# Mutations in a nanobody against Oppiidae lysozyme

Target, lysozyme from Oppiidae: MGAKIITLIALALMNMSICTGRSINGAGLELLKVSEGFVADFYHDQIGLKTIGYGHACKWQGCDGIHPPISKAEGTKILMKDLVQFEKCVERLVPAGLNDNQFSACVDFAFNMGCGAFGGSDILKQLRANNRVGAADAFLKYDEAGGRRIEGLTVRRRKDRELFLA

Starting nanobody, numbered sequentially along the chain: QVQLQESGGGSVQAGGSLKLSCAASGRVSSLFAMGWFRQAPGQDREFVATIFDDGDTDYADSVKGRFTISRDNAKNTGYLQMNSLKPEDTAVYYCAAADPGYRPSNGGLPYWGQGTQVTVSS

Folding the sequences together gives this model.
């Protein structure tokens, strides 16, 4: 009786971890939606990447079954699905020690800059050194693309830092 | 960092063909994407075609079947073969390229060329 109960609880916890994983919180999701903006129809971005919703890129995530115009509610469902890989990325690289706000700031960063960029970041280095303030400040370093400072990235990194410290 | 130079523009009569080239130079790694955009006077820049590092392509509906995009990774050069040209294709054509780290969500800009004029007379 005790061994079967322990096994079922362990399997349930392990399955919940594997199946659901840890998710971005409401504050993080709102930051991400505001930063990405919403588009109800397909469009091609600055390099010709077919895109819809809250930064949903068809090449990486597929667009089969998406019928524009989409609502913000549909866009949110698509976004939540897109976020799973980045949530798993952050959870894998930092398996313990993040509160929900810290986790969500890291997820926004990984979504925006890529899992590889997070994995090589000073943010992660500082987290692993148990330097919470240093990790928060390290977000601010990642506001460039193509060797240029991008105001939208500067604003987003400041919001990530604010969320991380909240 | 990466500089893009377009070439191959010029004047041609309707029904003619042109081939544009976009040469990337500088500290070029494997580019994620190379694309073509165009801008006619008084109009917004519009998407023409893009080719990705895995060979996938996409085209604007207005050029599908007439234009073919390709790339030569050894030369870091992209090409746009433009057949059955129409006066409506008259524009400055810009090459764009993106690093493997590019994401639409990061607010980053691709590298842009200076543009090459294509003029199609009736």
């Amino acid at each position: 009786m005790g061994a079967k109960i322990i096994t079922l609880i362990a399997l349930a916890l392990m399955n919940m971890s594997i199946c659901t994983g840890r998710s971005i919180n409401g504050a993080g999701l709102e930051l991400l939606k505001v930063s990405e903006g919403f588009v109800a129809d397909f469009y091609h971005d600055q390099i010709g990447l077919k895109t819809i919703g809250y930064g949903h890129a068809c090449k990486w995530q597929g667009c089969d079954g998406i019928h524009p115009p989409i609502s913000k509610a549909e866009g949110t469902k698509i976004l939540m699905k897109d976020l799973v890989q980045f949530e798993k990325c952050v959870e894998r690289l930092v398996p313990a020690g993040l509160n929900d706000n810290q986790f969500s700031a890291c997820v926004d960063f990984a979504f925006n800059m890529g899992c590889g960029a997070f994995g090589g970041s000073d943010i992660l280095k500082q987290l692993r050194a148990n330097n919470r303030v240093g990790a928060a400040d390290a977000f601010l370093k990642y506001d460039e693309a193509g060797g240029r400072r991008i105001e939208g990235l500067t604003v987003r990194r400041r919001k990530d830092r604010e969320l991380f410290l909240a | 960092q990466v500089q893009l130079q377009e070439s191959g523009g010029g004047s041609v009569q309707a029904g003619g063909s042109l081939k544009l080239s976009c040469a990337a130079s500088g500290r070029v790694s494997s580019l994620f994407a190379m694309g073509w955009f165009r801008q006619a006077p008084g109009q917004d820049r519009e998407f023409v075609a893009t080719i990705f590092d895995d060979g996938d392509t996409d085209y604007a509906d207005s050029v599908k079947g007439r234009f073919t995009i390709s790339r030569d990774n050894a030369k870091n050069t992209g090409y746009l073969q433009m057949n059955s040209l129409k006066p409506e294709d008259t524009a400055v054509y810009y090459c764009a390229a993106a690093d493997p780290g590019y994401r639409p969500s990061n607010g980053g800009l691709p590298y842009w060329g200076q543009g090459t004029q294509v003029t199609v007379s009736s």

All structures and binding effects described here are computed and would need testing at the bench.

## Trial 1: V28->I and Y102->R

The interface after V28->I and Y102->R is predicted to be less stable. Position 28 in CDR1 makes no steady contact in either form. In CDR3, Y102 hydrogen-bonds to target D45 and packs against D45 and I47, whereas arginine lies against target W60 and M113. The pose shifts and binder S105 loses its backbone hydrogen bonds, plausibly costing more than the new contacts return. The starting design remains the parent sequence.

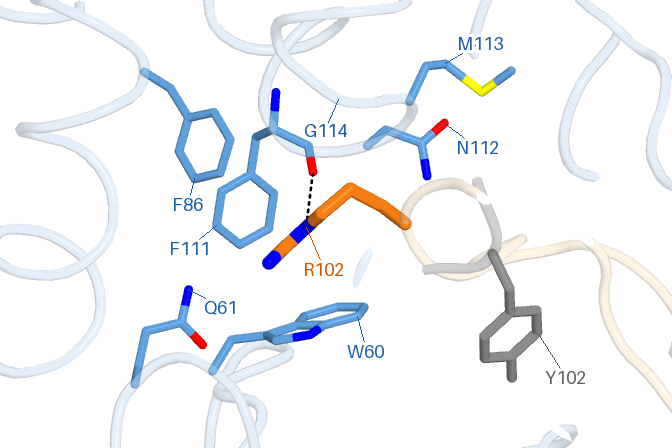
Y102->R near target W60 and M113, with the old side chain gray, the new one orange and target residues blue. Dashes in these pictures mark polar contacts in a single prediction; the text follows the consensus of the predictions, so the two can differ.

## Trial 2: D54->F and A96->S

When D54->F and A96->S are modeled, the complex is destabilized. D54 in CDR2 forms a salt bridge with target K59, while phenylalanine finds no steady partner. In CDR3, S96 gains a hydrogen bond to the target Q46 backbone, which apparently does not offset the lost charge pair.

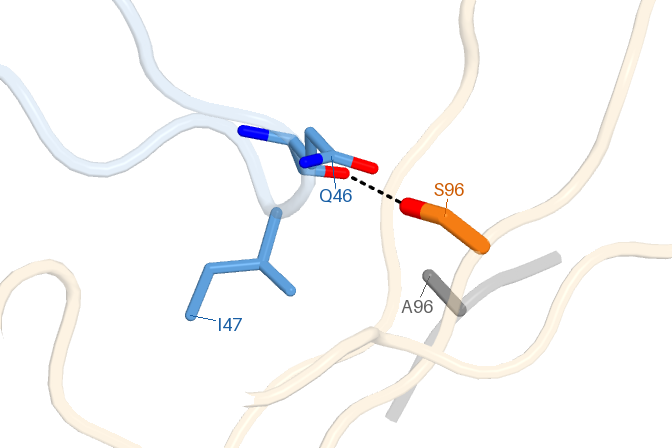
A96->S beside target Q46 and I47.

## Trial 3: F52->L and D56->E

F52->L with D56->E impairs predicted binding. In the parent's CDR2, F52 packs against target L49 and K59, and D56 pairs with the same lysine. The variant cannot be placed reliably, so its contacts are unknown. A smaller hydrophobic surface, a longer acid or both may fit poorly around K59.

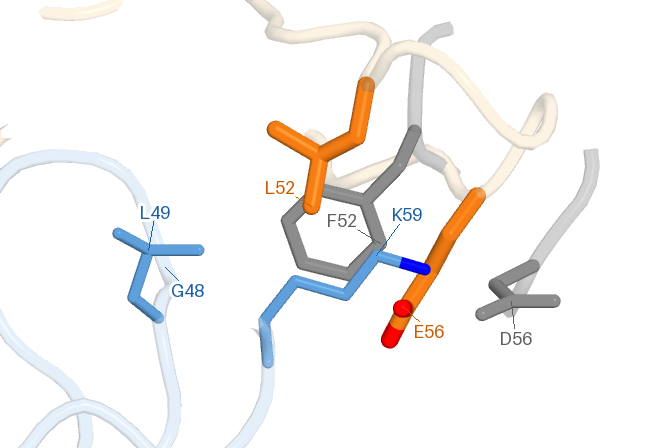
F52->L and D56->E near target G48, L49 and K59.

## Trial 4: D56->I and P104->Y

In the D56->I, P104->Y variant, predicted recognition of the target is far poorer. Isoleucine cannot keep the salt bridge to target K59, and tyrosine replaces a compact CDR3 proline resting on target L49 and W60. No dependable pose emerges to separate the lost charge from the added bulk.

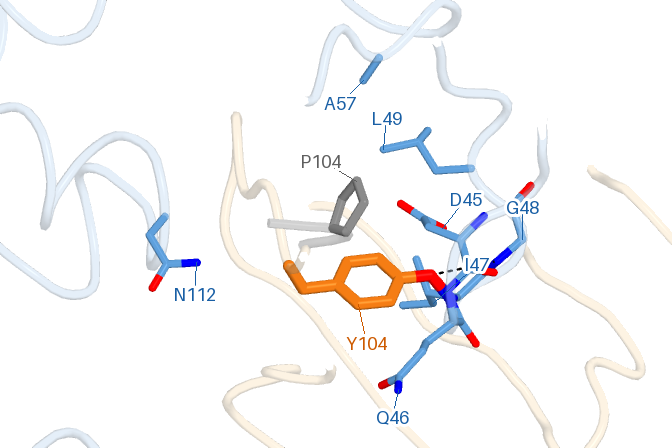
P104->Y near target L49, A57 and N112.

## Trial 5: D58->E

The modeled interface after D58->E is about as stable as before. Either acid at this CDR2 position hydrogen-bonds to target H44, and the longer glutamate also packs against it. The site seems to accept both lengths, and the parent sequence is unchanged.

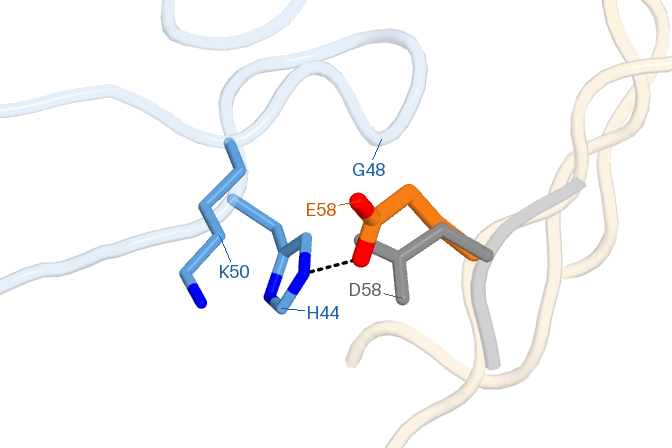
D58->E near target H44, G48 and K50.

## Trial 6: G108->A and L109->E

Modeling G108->A and L109->E stabilizes the complex. Both CDR3 positions only graze the target, near Q46 and A145, and binder S105 even loses a backbone hydrogen bond to target R156. These contacts do not explain the gain. Alanine may stiffen the loop, and glutamate may suit the nearby target R148, though no salt bridge appears. Both mutations enter the parent sequence.

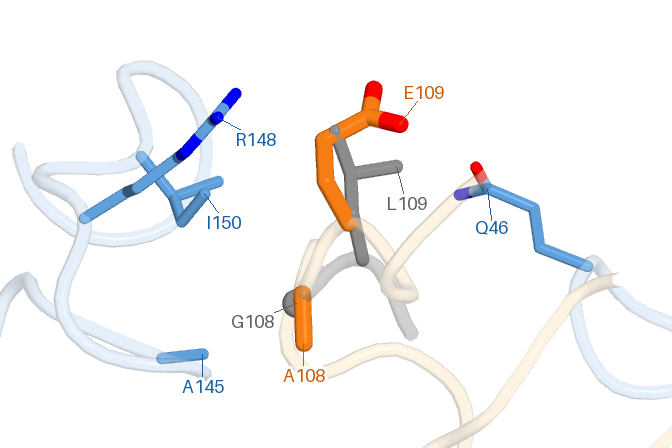
G108->A and L109->E near target Q46, A145, R148 and I150.

## Trial 7: D58->E and S105->G

D58->E with S105->G improves predicted binding. E58 keeps the hydrogen bond to target H44 and packs against H44 and K50. In CDR3, glycine gives up serine's hydrogen bond to target E36 but retains the backbone bond to target N112. Binder E109 now forms a salt bridge with target R148. Since D58->E alone changes little in the earlier parent, glycine may help by letting the loop resettle. Both are carried forward.

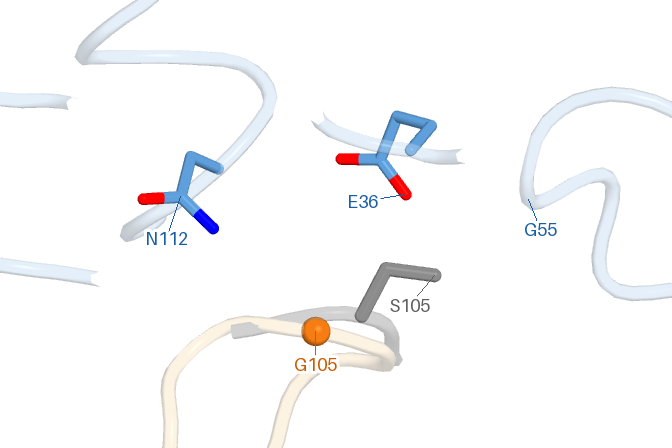
S105->G near target E36, G55 and N112.

## Trial 8: F52->W and P104->W

With F52->W and P104->W, modeled recognition is poorer. W52 retains the packing on target L49 and K59 and adds G48, while W104 leaves target L49 for A57, W60 and Q61. CDR3 loses its hydrogen bonds to target F111 and N112 and its salt bridge to R148, suggesting that the extra bulk displaces the loop.

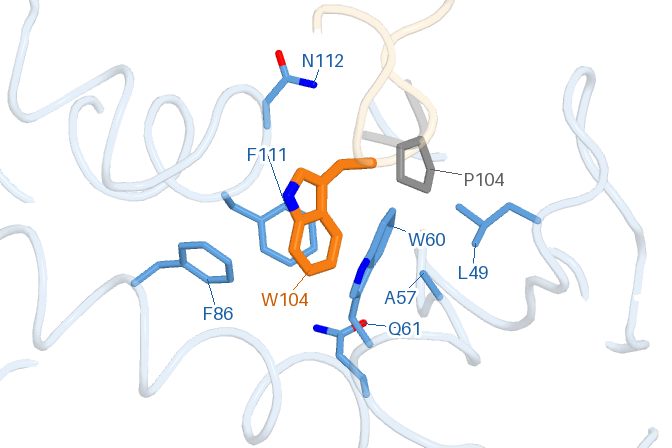
P104->W near target A57, W60 and Q61.

## Trial 9: Y102->R

After Y102->R alone, the computed interface is less stable. Tyrosine's hydrogen bond to target D45 and packing on I47 give way to packing on target A145. Binder G105 and A108 also lose backbone bonds to target N112 and Q46, respectively. In this loop, arginine appears to find no adequate substitute for the tyrosine's site.

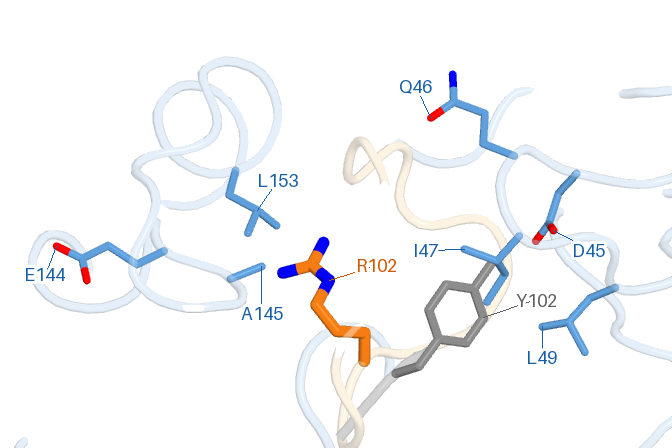
Y102->R near target D45, I47 and A145.

## Trial 10: F52->K and E109->P

When F52->K and E109->P are modeled, the complex is strongly destabilized, and its pose is uncertain. Lysine puts a positive charge where F52 packs against target K59. Proline removes the salt bridge to target R148 and constrains the CDR3 backbone. Either could account for the result.

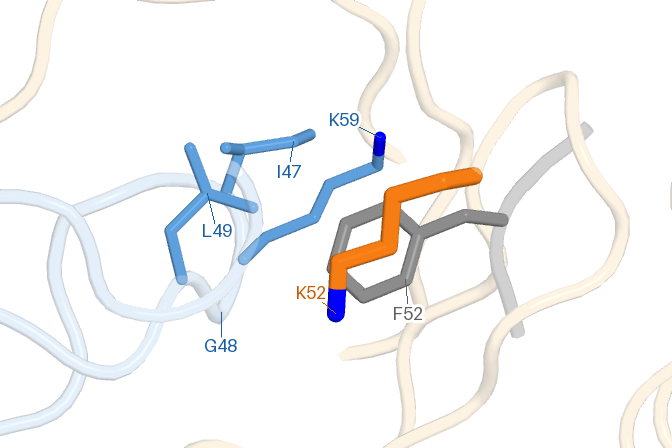
F52->K near target L49 and K59.

## Trial 11: A33->G and G107->R

A33->G with G107->R weakens predicted binding. Position 33 in CDR1 brushes target I47 in both forms. In CDR3, G107 lies lightly against target A145, I150 and L153, whereas arginine hydrogen-bonds to the target S35 backbone. Binder F32 and P110 lose their packing on target I47, and R103 its bond to target F111, which probably outweighs the new bond.

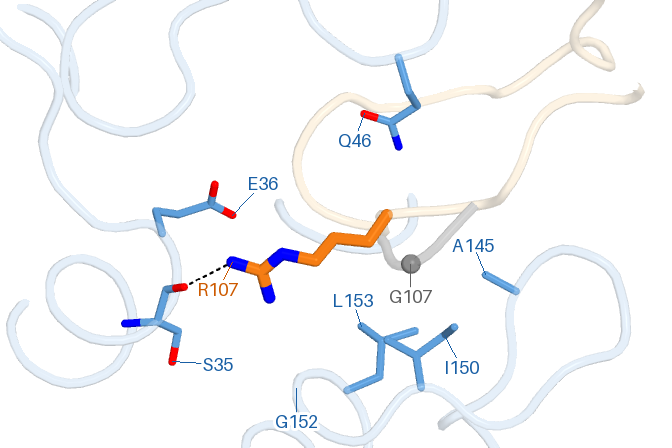
G107->R near target S35, A145, I150 and L153.

## Trial 12: Y59->I and G105->Q

In the Y59->I, G105->Q variant, predicted recognition is essentially intact. Position 59 in CDR2 loses only a marginal contact with target H44. Q105 preserves the backbone bond to target N112 and packs on E36, while binder E109 loses its salt bridge. Position 105 thus seems to have room for a longer side chain, but neither mutation is kept.

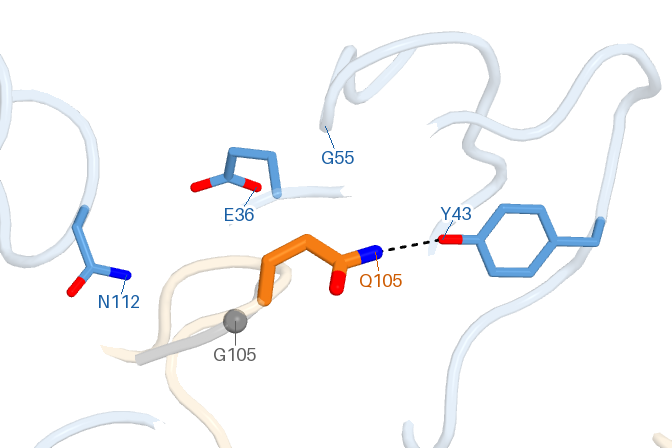
G105->Q near target E36 and N112.

## Trial 13: F32->Y and Y102->F

The interface after F32->Y and Y102->F is predicted to be less stable. In CDR1, Y32 gains a hydrogen bond to target W60 but loses phenylalanine's packing on I47 and K59. F102 lacks the hydroxyl that bonds to target D45 and makes only slight contact with I47. Both changes loosen the cover over I47, a plausible cause, and CDR3 also loses its salt bridge to target R148.

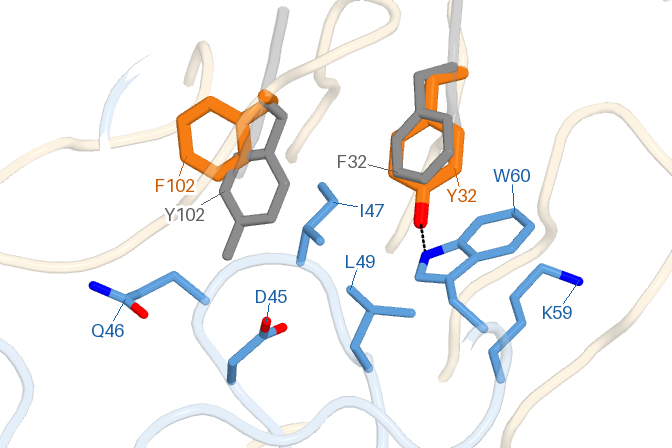
F32->Y and Y102->F near target D45, I47, K59 and W60.

## Trial 14: A96->I

When A96->I is modeled, the complex is stabilized. Alanine at the base of CDR3 makes no steady contact, whereas isoleucine reaches target I47, and binder Y102 adds packing on target Q46. The larger aliphatic side chain probably fills space beside the hydrophobic I47. This single mutation joins the parent sequence.

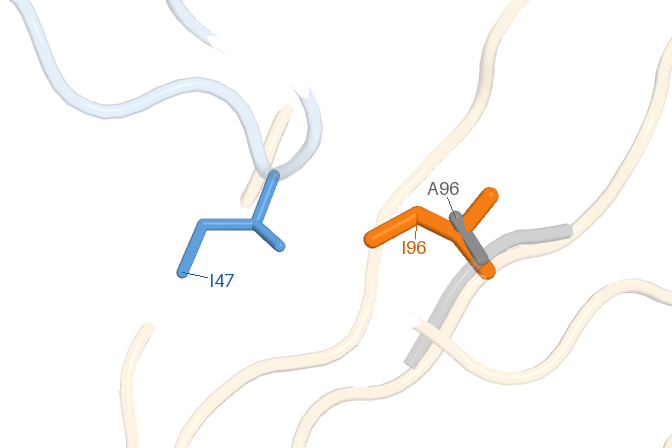
A96->I beside target I47.

## Trial 15: F52->E and R103->H

F52->E with R103->H greatly impairs predicted binding. Glutamate replaces the ring on target L49 and K59 and adds charge near binder D54 and D56. In CDR3, R103 packs against target F86, M113 and G114 and hydrogen-bonds to the F111 backbone, a span histidine may be too short to cover. Without a reliable pose, both explanations remain tentative.

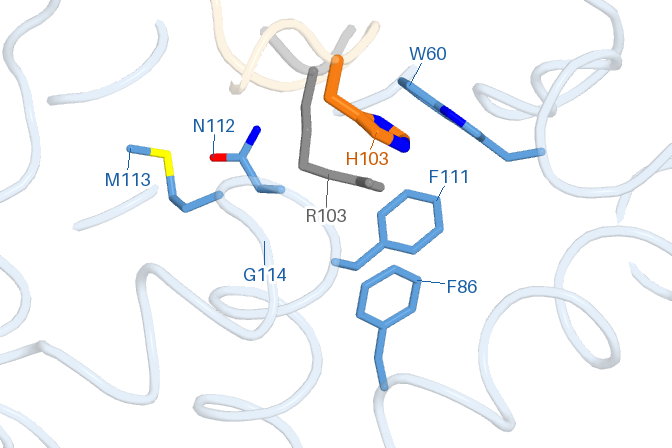
R103->H near target F86, F111, M113 and G114, with the variant laid onto the earlier design's pose.

## Trial 16: Y102->R and P104->V

In the Y102->R, P104->V variant, predicted recognition is better. The pose shifts, and R102 leaves the tyrosine's site around target D45 and I47 to pack on W60 and F86 and hydrogen-bond to the backbones of F111 and G114. It thereby takes over contacts that binder R103 gives up. V104 trades proline's packing on target L49 and W60 for F111 and N112, and forms backbone hydrogen bonds with N112.

Unlike proline, valine has a backbone NH to donate, which may allow an arrangement that arginine alone does not reach in trial 9. However, P104->V is not tested alone, and the parent now also carries I96. Both mutations are carried forward.

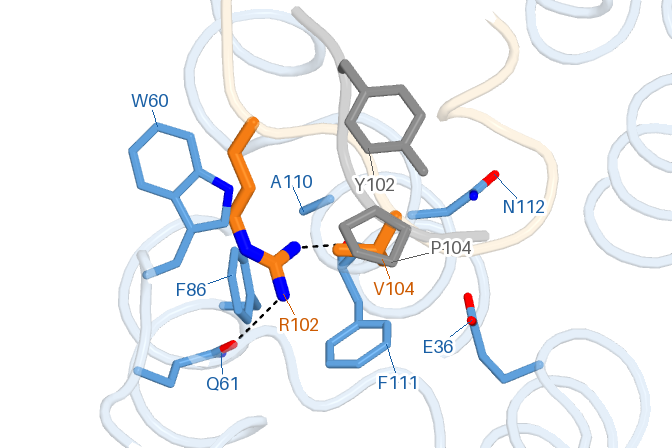
Y102->R and P104->V near target W60, F86, F111 and N112, with the old binder laid onto the new pose.

## Trial 17: F52->S and R102->K

The computed interface after F52->S and R102->K is far less stable, and the binder cannot be confidently placed. Serine removes most of the surface that meets target L49 and K59. Lysine keeps the charge at 102 but lacks the flat guanidinium group, which may suit the site at target W60, F86 and F111.

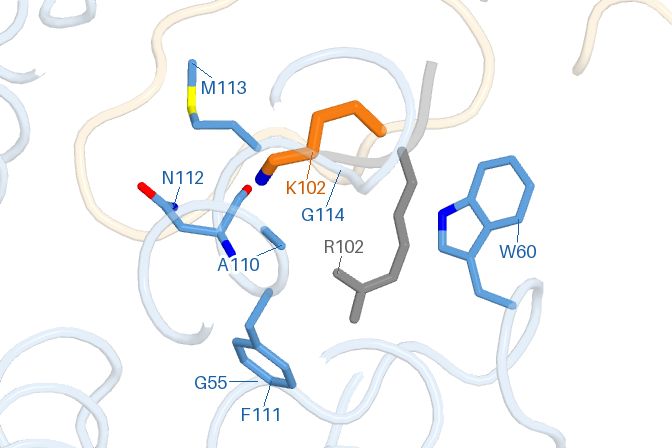
R102->K near target W60, F111 and G114, with the variant laid onto the earlier design's pose.

## Trial 18: F52->L and E58->L

Modeling F52->L and E58->L strongly destabilizes the complex. Leucine at 52 removes the aromatic face from target L49 and K59, and leucine at 58 cannot hydrogen-bond to target H44. No trustworthy pose is obtained, so the contribution of each is unresolved.

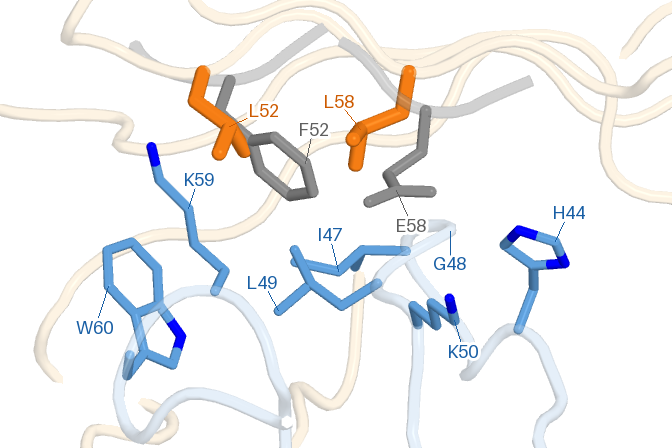
F52->L and E58->L near target H44, L49 and K59.

## Final design and target preferences

The best design comes from trial 16 and is predicted to bind far better than the start, with a confidently modeled interface. It carries D58->E, A96->I, Y102->R, P104->V, S105->G, G108->A and L109->E.

Final sequence: QVQLQESGGGSVQAGGSLKLSCAASGRVSSLFAMGWFRQAPGQDREFVATIFDDGDTEYADSVKGRFTISRDNAKNTGYLQMNSLKPEDTAVYYCIAADPGRRVGNGAEPYWGQGTQVTVSS

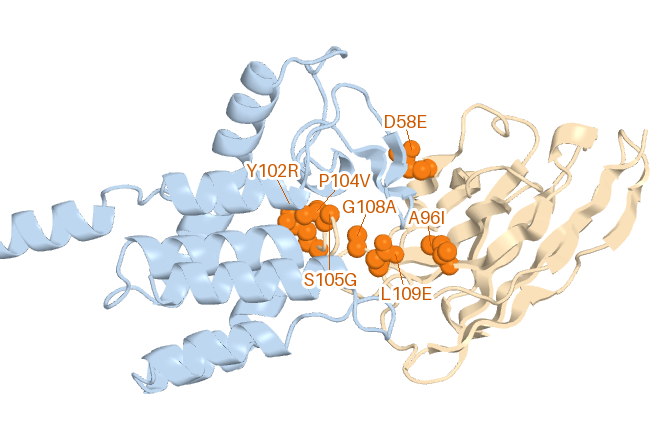
The final complex, with the target pale blue, the binder pale orange and side chains that differ from the start as orange spheres.

The predictions favor hydrophobic cover for target I47, supplied by binder F32, I96, A98 and P110. Around target L49 and K59, they favor F52 together with the acids D54 and D56. Every variant that replaces F52 fares worse, although each carries a second mutation. Target H44 accepts either acid at binder position 58.

In CDR3, the models favor arginine at 102 against target W60, F86 and F111 when valine at 104 bonds through its backbone to target N112. They also favor small residues at 105 and 108, although glutamine is tolerated at 105, and glutamate at 109 facing target R148.

The predictions argue against removing the acids beside target K59, loosening the packing on target I47, placing large aromatics at binder position 104, or introducing R102 while P104 remains.